# Tuning an antibody against a MoaD/ThiS family protein

The surface this antibody covers is a patch of strands, flanked by loops, a short helical stretch and the target's C-terminal tail. The target is a MoaD/ThiS family protein from a Saprospiraceae bacterium, and the binder is an Fv made of VH and VL chains.

Target sequence: MIIKCFGIAKDITESKDIVIKDQHPESVAELRSFLRDSYPSFNKIPEYMVAVNMEYAPDDQLISENDVIAIIPPVSGG

Starting design: VH: EVQLVESGGGVVQPGRSLRLSCAASGFTFSSSDMHWVRQAPGRGLEWVAVILKDASDKHYVDSVKGRFTISRDNSKNTLYLQMNSLRAEDTAVYFCASVVDINIDVPDYWGQGTLVTVSS VL: DIQMTQSPSSLSASVGDRVTITCRASQSISFDVNWYQQKPGKAPNLLIFAVITLHSGVPSRFSGSGSGTEFTLTISSLQPEDFAAYYCLQDEDYPWTFGQGTRLEIK

Structure prediction before any mutation:
């Protein structure tokens, strides 16, 4: 499973991509838990969005190994 | 307020050189990736070059490789484009563009542009 | 290099119309497609990044979508200030490439 990182999320993971090889999360909620456990600095971003197959996804949405996933940090006010 | 001001454009003959400058203010220049984008009169946008906030990482469109050099001076908040061996097809307005918002990876602020005309 | 083919090249529409502009990529792209608006004599203005995310201050009548090689910008109800040129930009791979642009004109 490959998860694409944007903006400050790239700084937290030190990469544009997160690669999960073996036991991948099966829902967006599980993905959020995986991120907090693997990269504790995600706790510093109170609101980031998860997109699955180019649509924003709710926490109960199921995800599979071949889904296109992105972490989109909160948009700054202008 | 974020400002980007380009300068150094003008009319030159083919084969000559110009150096463009972009003076930046209102944001942390040293933390921003910087781009040059050009637009020929009556035409669309063409991405030209980027220099990342780590000034050692640079990329160019193929048509300018070996002729153009992007550089930055973080102590002066200034972006540069050295344009050598200019050709008629380099005639365009050249925009300085910056990636300012930490959550965005593409230019979100642009200068007004400077016109470069390459003609005999 | 990734080529972005934008359609239509120009479009005439009336205020209140729903407008769709399309970019096709020469190879599959995930989230690295962005949309810019440019008014005559002005610098481009970022509308949408990461295919679907509205930039700050952009009205909600603008939306983005796409999958694989086809990406769209939609204006749900055209306003007078929306008559401009529109460009898609891919930032998946260097060199970055714009679509050739769509000129949106009042009918």
């Amino acid at each position: 499973m490959i998860i694409k990182c944007f903006g400050i999320a790239k700084d937290i993971t030190e990469s544009k991509d997160i690669v999960i090889k073996d036991q991948h999360p099966e829902s967006v909620a599980e993905l959020r838990s995986f991120l907090r456990d693997s990269y504790p600095s995600f706790n510093k971003i109170p609101e980031y969005m998860v997109a699955v197959n180019m649509e924003y996804a709710p926490d109960d949405q199921l995800i599979s190994e071949n889904d296109v996933i992105a972490i989109i940090p909160p948009v700054s006010g202008g | 307020e974020v400002q980007l001001v380009e300068s150094g454009g003008g009319v030159v003959q083919p084969g000559r050189s110009l150096r463009l400058s972009c003076a930046a203010s209102g944001f942390t220049f040293s933390s921003s990736d910087m781009h040059w984008v050009r637009q020929a009169p009556g035409r669309g946008l063409e991405w030209v070059a980027v220099i990342l906030k780590d000034a050692s990482d640079k990329h160019y469109v193929d048509s300018v490789k070996g002729r153009f050099t992007i550089s930055r001076d973080n102590s002066k908040n200034t972006l540069y484009l050295q344009m050598n061996s200019l050709r008629a097809e380099d005639t365009a307005v050249y925009f300085c563009a910056s990636v300012v918002d930490i959550n965005i990876d593409v230019p979100d602020y642009w200068g007004q542009g400077t016109l470069v005309t390459v003609s005999s | 290099d990734i080529q972005m083919t934008q359609s239509p090249s120009s479009l005439s529409a009336s205020v209140g119309d729903r407008v769709t502009i399309t970019c096709r990529a020469s190879q599959s792209i995930s989230f690295d497609v962005n949309w810019y608006q440019q008014k005559p004599g002005k610098a481009p203005n970022l509308l949408i990044f990461a295919v679907i995310t509205l930039h700050s201050g952009v009205p909600s009548r603008f939306s983005g979508s796409g999958s694989g090689t086809e990406f769209t910008l939609t204006i749900s109800s055209l306003q007078p200030e929306d008559f401009a040129a529109y460009y898609c930009l891919q930032d998946e791979d260097y060199p970055w490439t714009f679509g050739q642009g769509t000129r949106l004109e009042i009918k």

All structures and binding effects here are computed, and only experiments could confirm them. Numbering runs sequentially along each chain. Binder residues carry a VH or VL prefix, and unprefixed residues belong to the target. Each candidate is built from, and compared with, the best design so far: the incumbent.

## What does VH Ile102→Asp / VL Ser30→Tyr do?

The modelled interaction gets stronger, and this candidate becomes the incumbent. In CDR-H3, VH Asp102 keeps the backbone hydrogen bond to Ile8. In CDR-L1, the tyrosine ring rests against Met54 and Val68, which serine only grazed. VH Asp101 loses its hydrogen bond to Ser76. Because the swaps arrive together, neither can claim the gain.

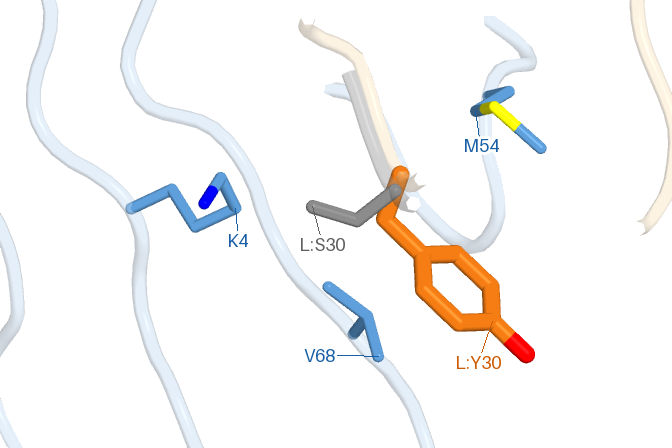
VL Ser30→Tyr near Lys4, Met54 and Val68, with the old side chain gray, the new one orange and target residues blue. Each close-up shows one of several predicted models, with close polar atoms joined by dashes; the text goes by what most predictions agree on, which may be fewer bonds.

## How does VH Asp101→Ser / VL Phe31→Thr fare?

Predicted binding is weaker, and the candidate cannot be placed reliably. VH Asp101, in CDR-H3, only brushed Val75, whereas VL Phe31, in CDR-L1, lay against Lys4, Phe6, Ala51, Met54, Val68 and Ala70. Losing that ring from a largely nonpolar patch is a plausible cause, though the pair leaves this unproven.

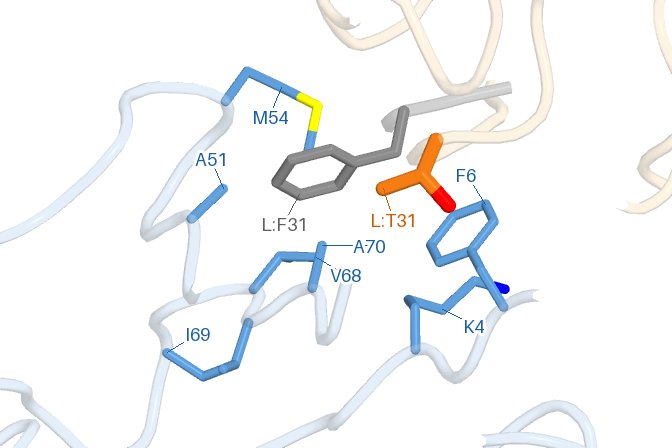
VL Phe31→Thr amid target residues including Phe6, Met54 and Val68.

## What about VL Ile52→Tyr?

This candidate is predicted to bind far worse. The CDR-L2 isoleucine nestles against Met54, Glu55 and Tyr56. Tyrosine may be too long for that spot, but there is no trustworthy pose to check.

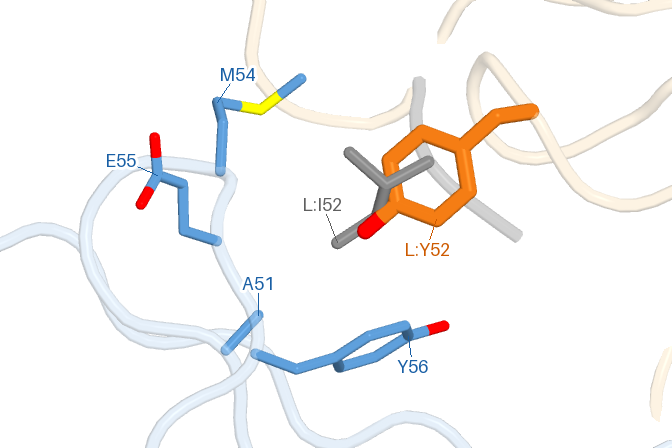
VL Ile52→Tyr beside Met54, Glu55 and Tyr56.

## What happens with VL Thr53→Tyr?

The modelled interaction gets much weaker, and the binding arrangement becomes uncertain. This CDR-L2 threonine hydrogen-bonds to Tyr56. A large ring may simply find too little room in its place.

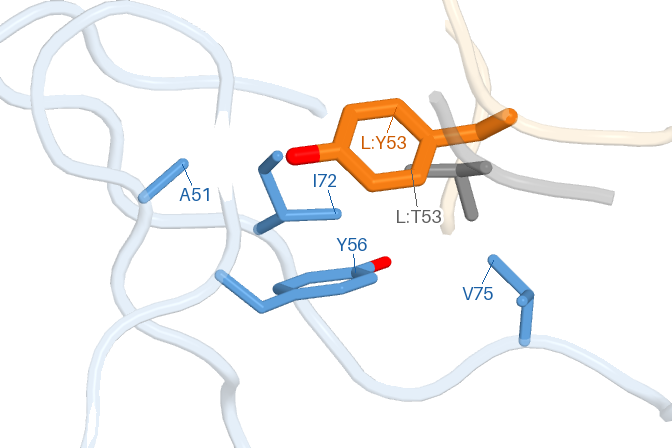
VL Thr53→Tyr with Ala51, Tyr56, Ile72 and Val75.

## Where does VH Ile104→Asn lead?

To much stronger predicted binding, and a new incumbent. Old and new side chains alike only skim Gly7, so direct contact does not explain it. The changes are elsewhere: VH Asp102 gains a hydrogen bond to Ser76, VH Asn103 meets Val75 while losing its bond to the Pro74 backbone, and VL Phe31 reaches Ile69. Perhaps a polar residue here lets CDR-H3 settle differently.

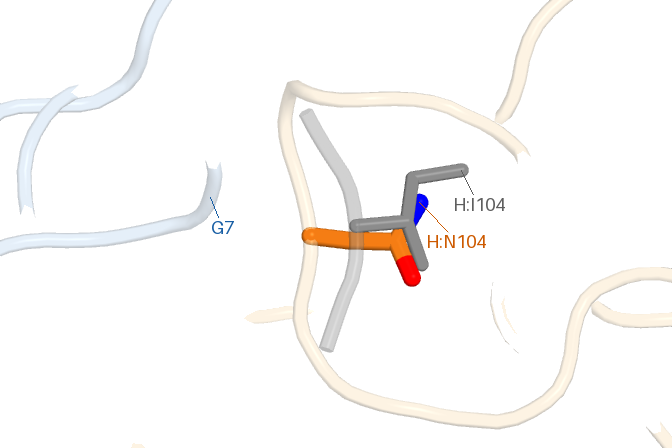
VH Ile104→Asn next to Gly7.

## What comes of VL Phe31→Pro?

Predicted binding is far weaker, with no dependable pose. Proline cannot span the patch around Phe6, Met54 and Val68 as phenylalanine does, and its constrained backbone may also distort CDR-L1.

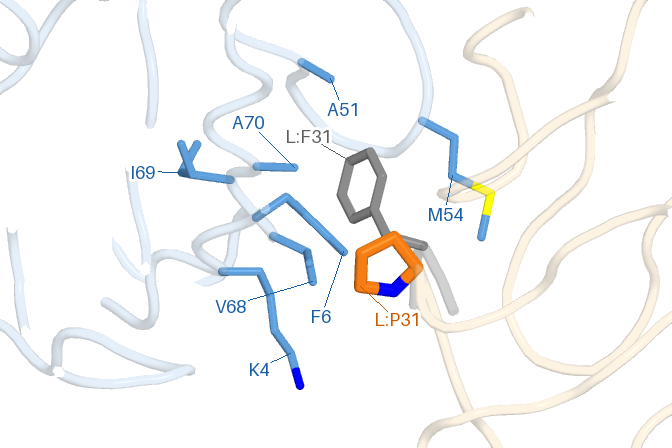
VL Phe31→Pro among residues including Phe6, Met54 and Val68.

## How does VL Ile52→His compare?

It is predicted to bind much worse, and its placement is unresolved. Both histidine and tyrosine have now fared poorly here, suggesting that the surface along Met54, Glu55 and Tyr56 suits a branched hydrocarbon better than a flat ring with polar atoms.

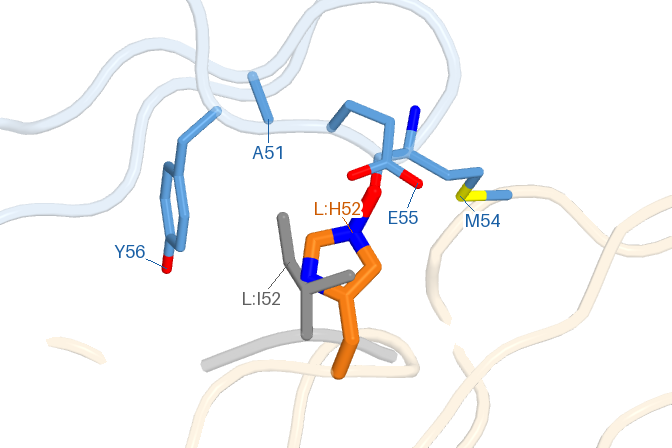
VL Ile52→His beside Met54, Glu55 and Tyr56.

## What does VH Asp105→Tyr / VL Asp32→Val bring?

A much weaker modelled interaction. VH Asp105, in CDR-H3, formed a salt bridge with Lys10 and a hydrogen bond to the Gly7 backbone. Tyrosine instead bonds to the Cys5 backbone and lies against Phe6, Lys10 and Lys16. In CDR-L1, valine forfeits the salt bridges to Lys4 and Lys16.

CDR-H3 gains other backbone bonds but loses the one to Ile8, and VH Lys53 parts from Asp11. The new contacts apparently cannot repay the lost charge pairs, although neither swap is isolated.

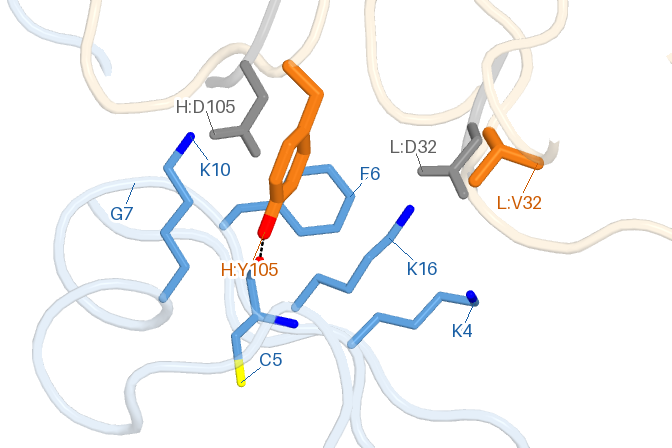
VH Asp105→Tyr / VL Asp32→Val near Lys4, Cys5, Phe6, Lys10 and Lys16.

## And VH Asp105→Ala / VL Phe31→Thr?

The pair is predicted to bind far worse and yields no credible pose. Alanine cannot pair with Lys10, and threonine is too small to cover the patch around Phe6. Either loss could be responsible.

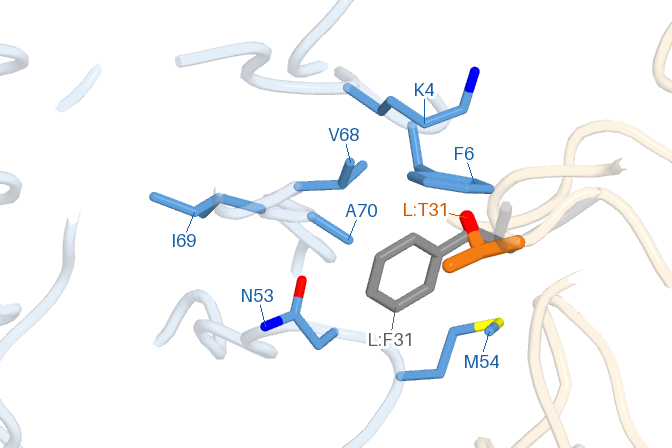
VL Phe31→Thr near Phe6, Met54 and Val68, with the variant laid onto the earlier design's pose.

## What does VL Thr53→Ala change?

Predicted binding is stronger, making this the incumbent. The hydrogen bond to Tyr56 goes, as does the salt bridge from VL Glu92 to Lys4, but alanine tucks against Ile72. Together with the tyrosine result, this suggests a tight spot where a small nonpolar side chain is worth more than a hydrogen bond.

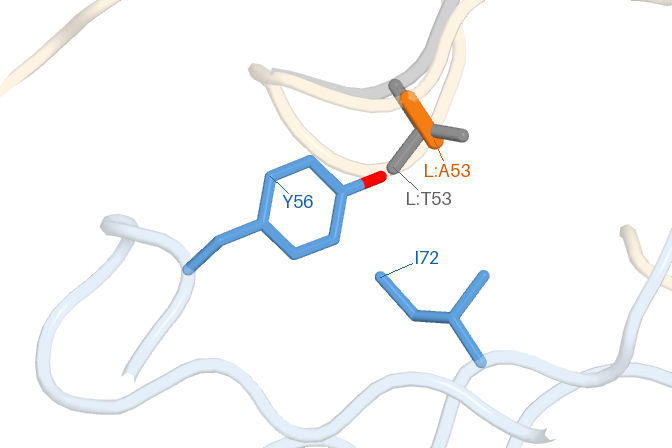
VL Thr53→Ala with Tyr56 and Ile72.

## What is the effect of VH Asn103→Asp?

The modelled interaction is about the same, so the incumbent stays. This CDR-H3 residue still leans on Pro73 and Val75, though no longer on Pro74. The similar shape seems to serve, with or without a charge.

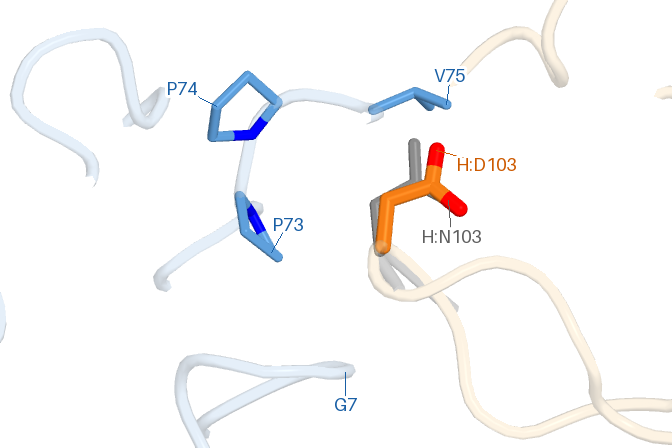
VH Asn103→Asp near Gly7, Pro73, Pro74 and Val75.

## How does VL Phe31→Met fare?

The modelled interaction gets weaker. Methionine retains Phe6, Ala51, Met54 and Ala70 but lets go of Lys4, Val68 and Ile69. Lys4 gains bonds from VL Tyr30 and VL Glu92, evidently not enough to compensate. Being nonpolar seems insufficient here without the breadth of a ring.

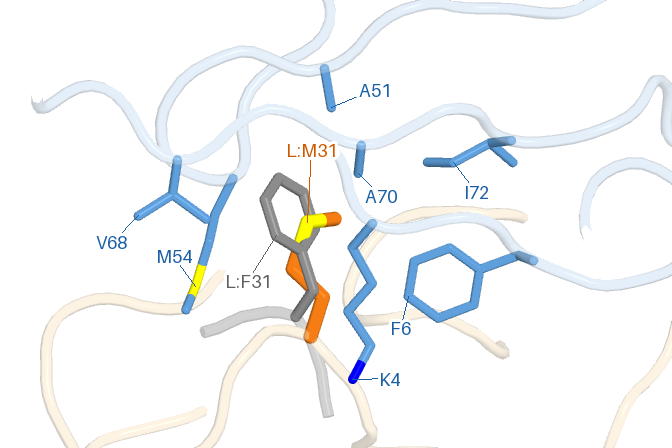
VL Phe31→Met amid residues including Phe6, Ala51, Met54 and Ala70.

## What about VH Leu52→Lys?

Predicted binding holds roughly level, and the swap is not kept. Neither side chain at this CDR-H2 position makes lasting contact with the target. The VL Glu92 salt bridge to Lys4 returns without evident benefit.

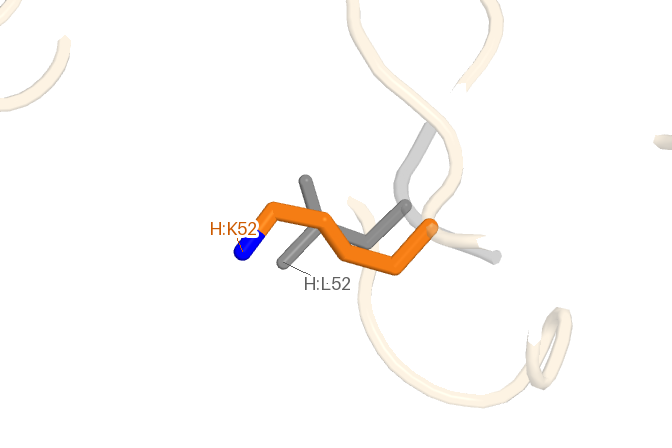
VH Leu52→Lys, with no target residue close enough to draw.

## What happens with VL Asp32→Arg?

The candidate is predicted to bind about as well, leaving the incumbent in place. A salt bridge with Lys4 becomes a meeting of like charges, but arginine hydrogen-bonds to the Cys5 and Lys16 backbones and rests on Phe6. VL Tyr30 and VL Glu92 also engage Lys4. These gains may offset the repulsion.

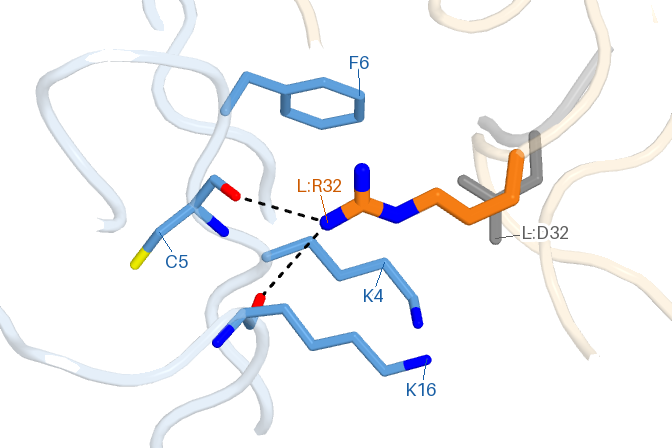
VL Asp32→Arg with Lys4, Cys5, Phe6 and Lys16.

## How does VH Leu52→Lys / VL Asp32→Arg compare?

The modelled interaction is essentially unchanged, and the pair is set aside. VH Lys52 still has no steady partner. VL Arg32 again sits near Lys4, touches Phe6 and bonds to the Cys5 backbone, this time without its bond to Lys16.

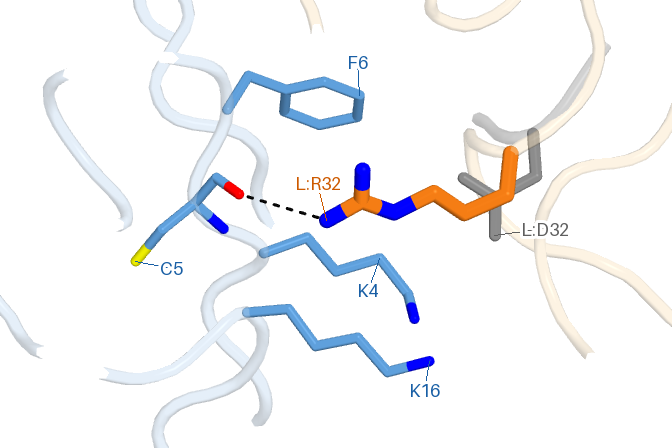
VL Asp32→Arg in the paired candidate, near Lys4, Cys5, Phe6 and Lys16.

## Where does VL Ala50→Leu lead?

To weaker predicted binding. Leucine keeps this CDR-L2 position's contact with Phe6 and adds Ile72. However, VL Phe49 loses Ile72, and both VL Phe31 and VL Asp32 lose Lys4. The extra bulk probably displaces its neighbors.

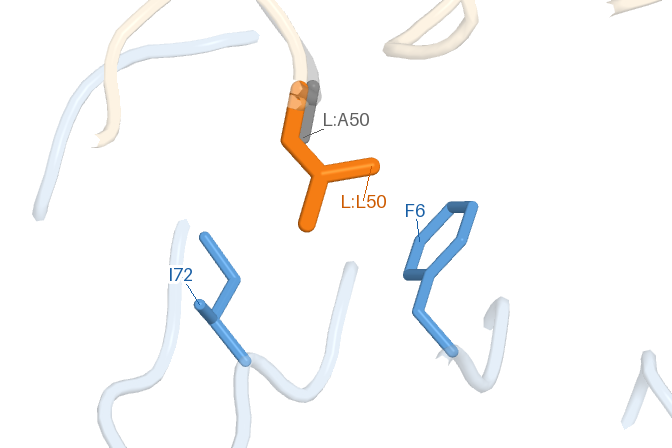
VL Ala50→Leu with Phe6 and Ile72.

## What does VL Tyr30→Ser do?

Predicted binding stays about the same, so the incumbent keeps its tyrosine. Serine touches Val68 but gives up Met54. The ring therefore looks dispensable in this background, hinting that VH Ile102→Asp mattered more in the first candidate, though that swap is never tried alone.

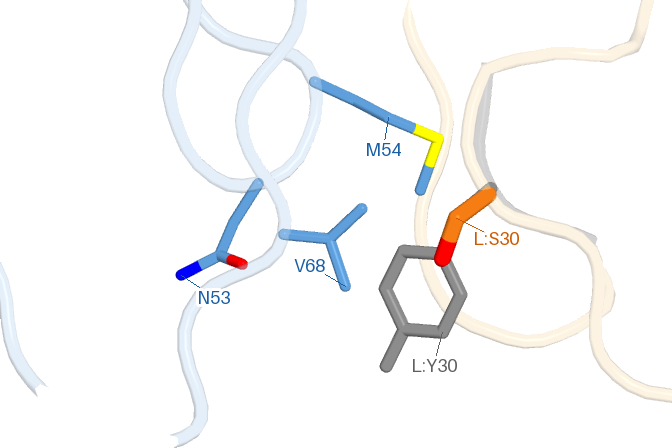
VL Tyr30→Ser near Asn53, Met54 and Val68.

## What this target wants from a binder

The best design overall carries VH Ile102→Asp / VH Ile104→Asn / VL Ser30→Tyr / VL Thr53→Ala. It is predicted to bind far better than the start, with a confidently modelled interface.

Final design: VH: EVQLVESGGGVVQPGRSLRLSCAASGFTFSSSDMHWVRQAPGRGLEWVAVILKDASDKHYVDSVKGRFTISRDNSKNTLYLQMNSLRAEDTAVYFCASVVDDNNDVPDYWGQGTLVTVSS VL: DIQMTQSPSSLSASVGDRVTITCRASQSIYFDVNWYQQKPGKAPNLLIFAVIALHSGVPSRFSGSGSGTEFTLTISSLQPEDFAAYYCLQDEDYPWTFGQGTRLEIK

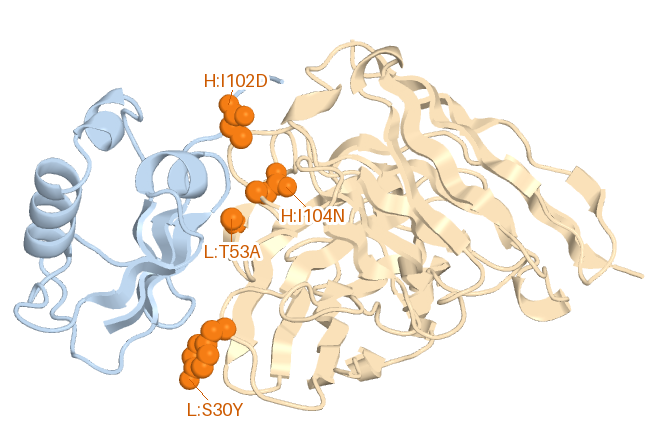
The final complex, with the target pale blue, the binder pale orange and side chains that differ from the start as orange spheres.

The predictions favor a nonpolar center: phenylalanine at VL 31 over the patch around Phe6, Met54 and Val68, isoleucine at VL 52 against Met54 and Tyr56, and small alanines at VL 50 and VL 53 beside Phe6 and Ile72.

In CDR-H3 they favor polar residues: asparagine at VH 104, with VH Asp102 bonding to Ile8 and Ser76. VH Asp105, paired with Lys10, looks worth keeping, although it is only ever replaced alongside another swap. VL 30, VL 32, VH 52 and VH 103 each tolerate an alternative.

The swaps to avoid, by these predictions, are those that remove the ring at VL 31, put a polar ring at VL 52, or add bulk at VL 50 or VL 53.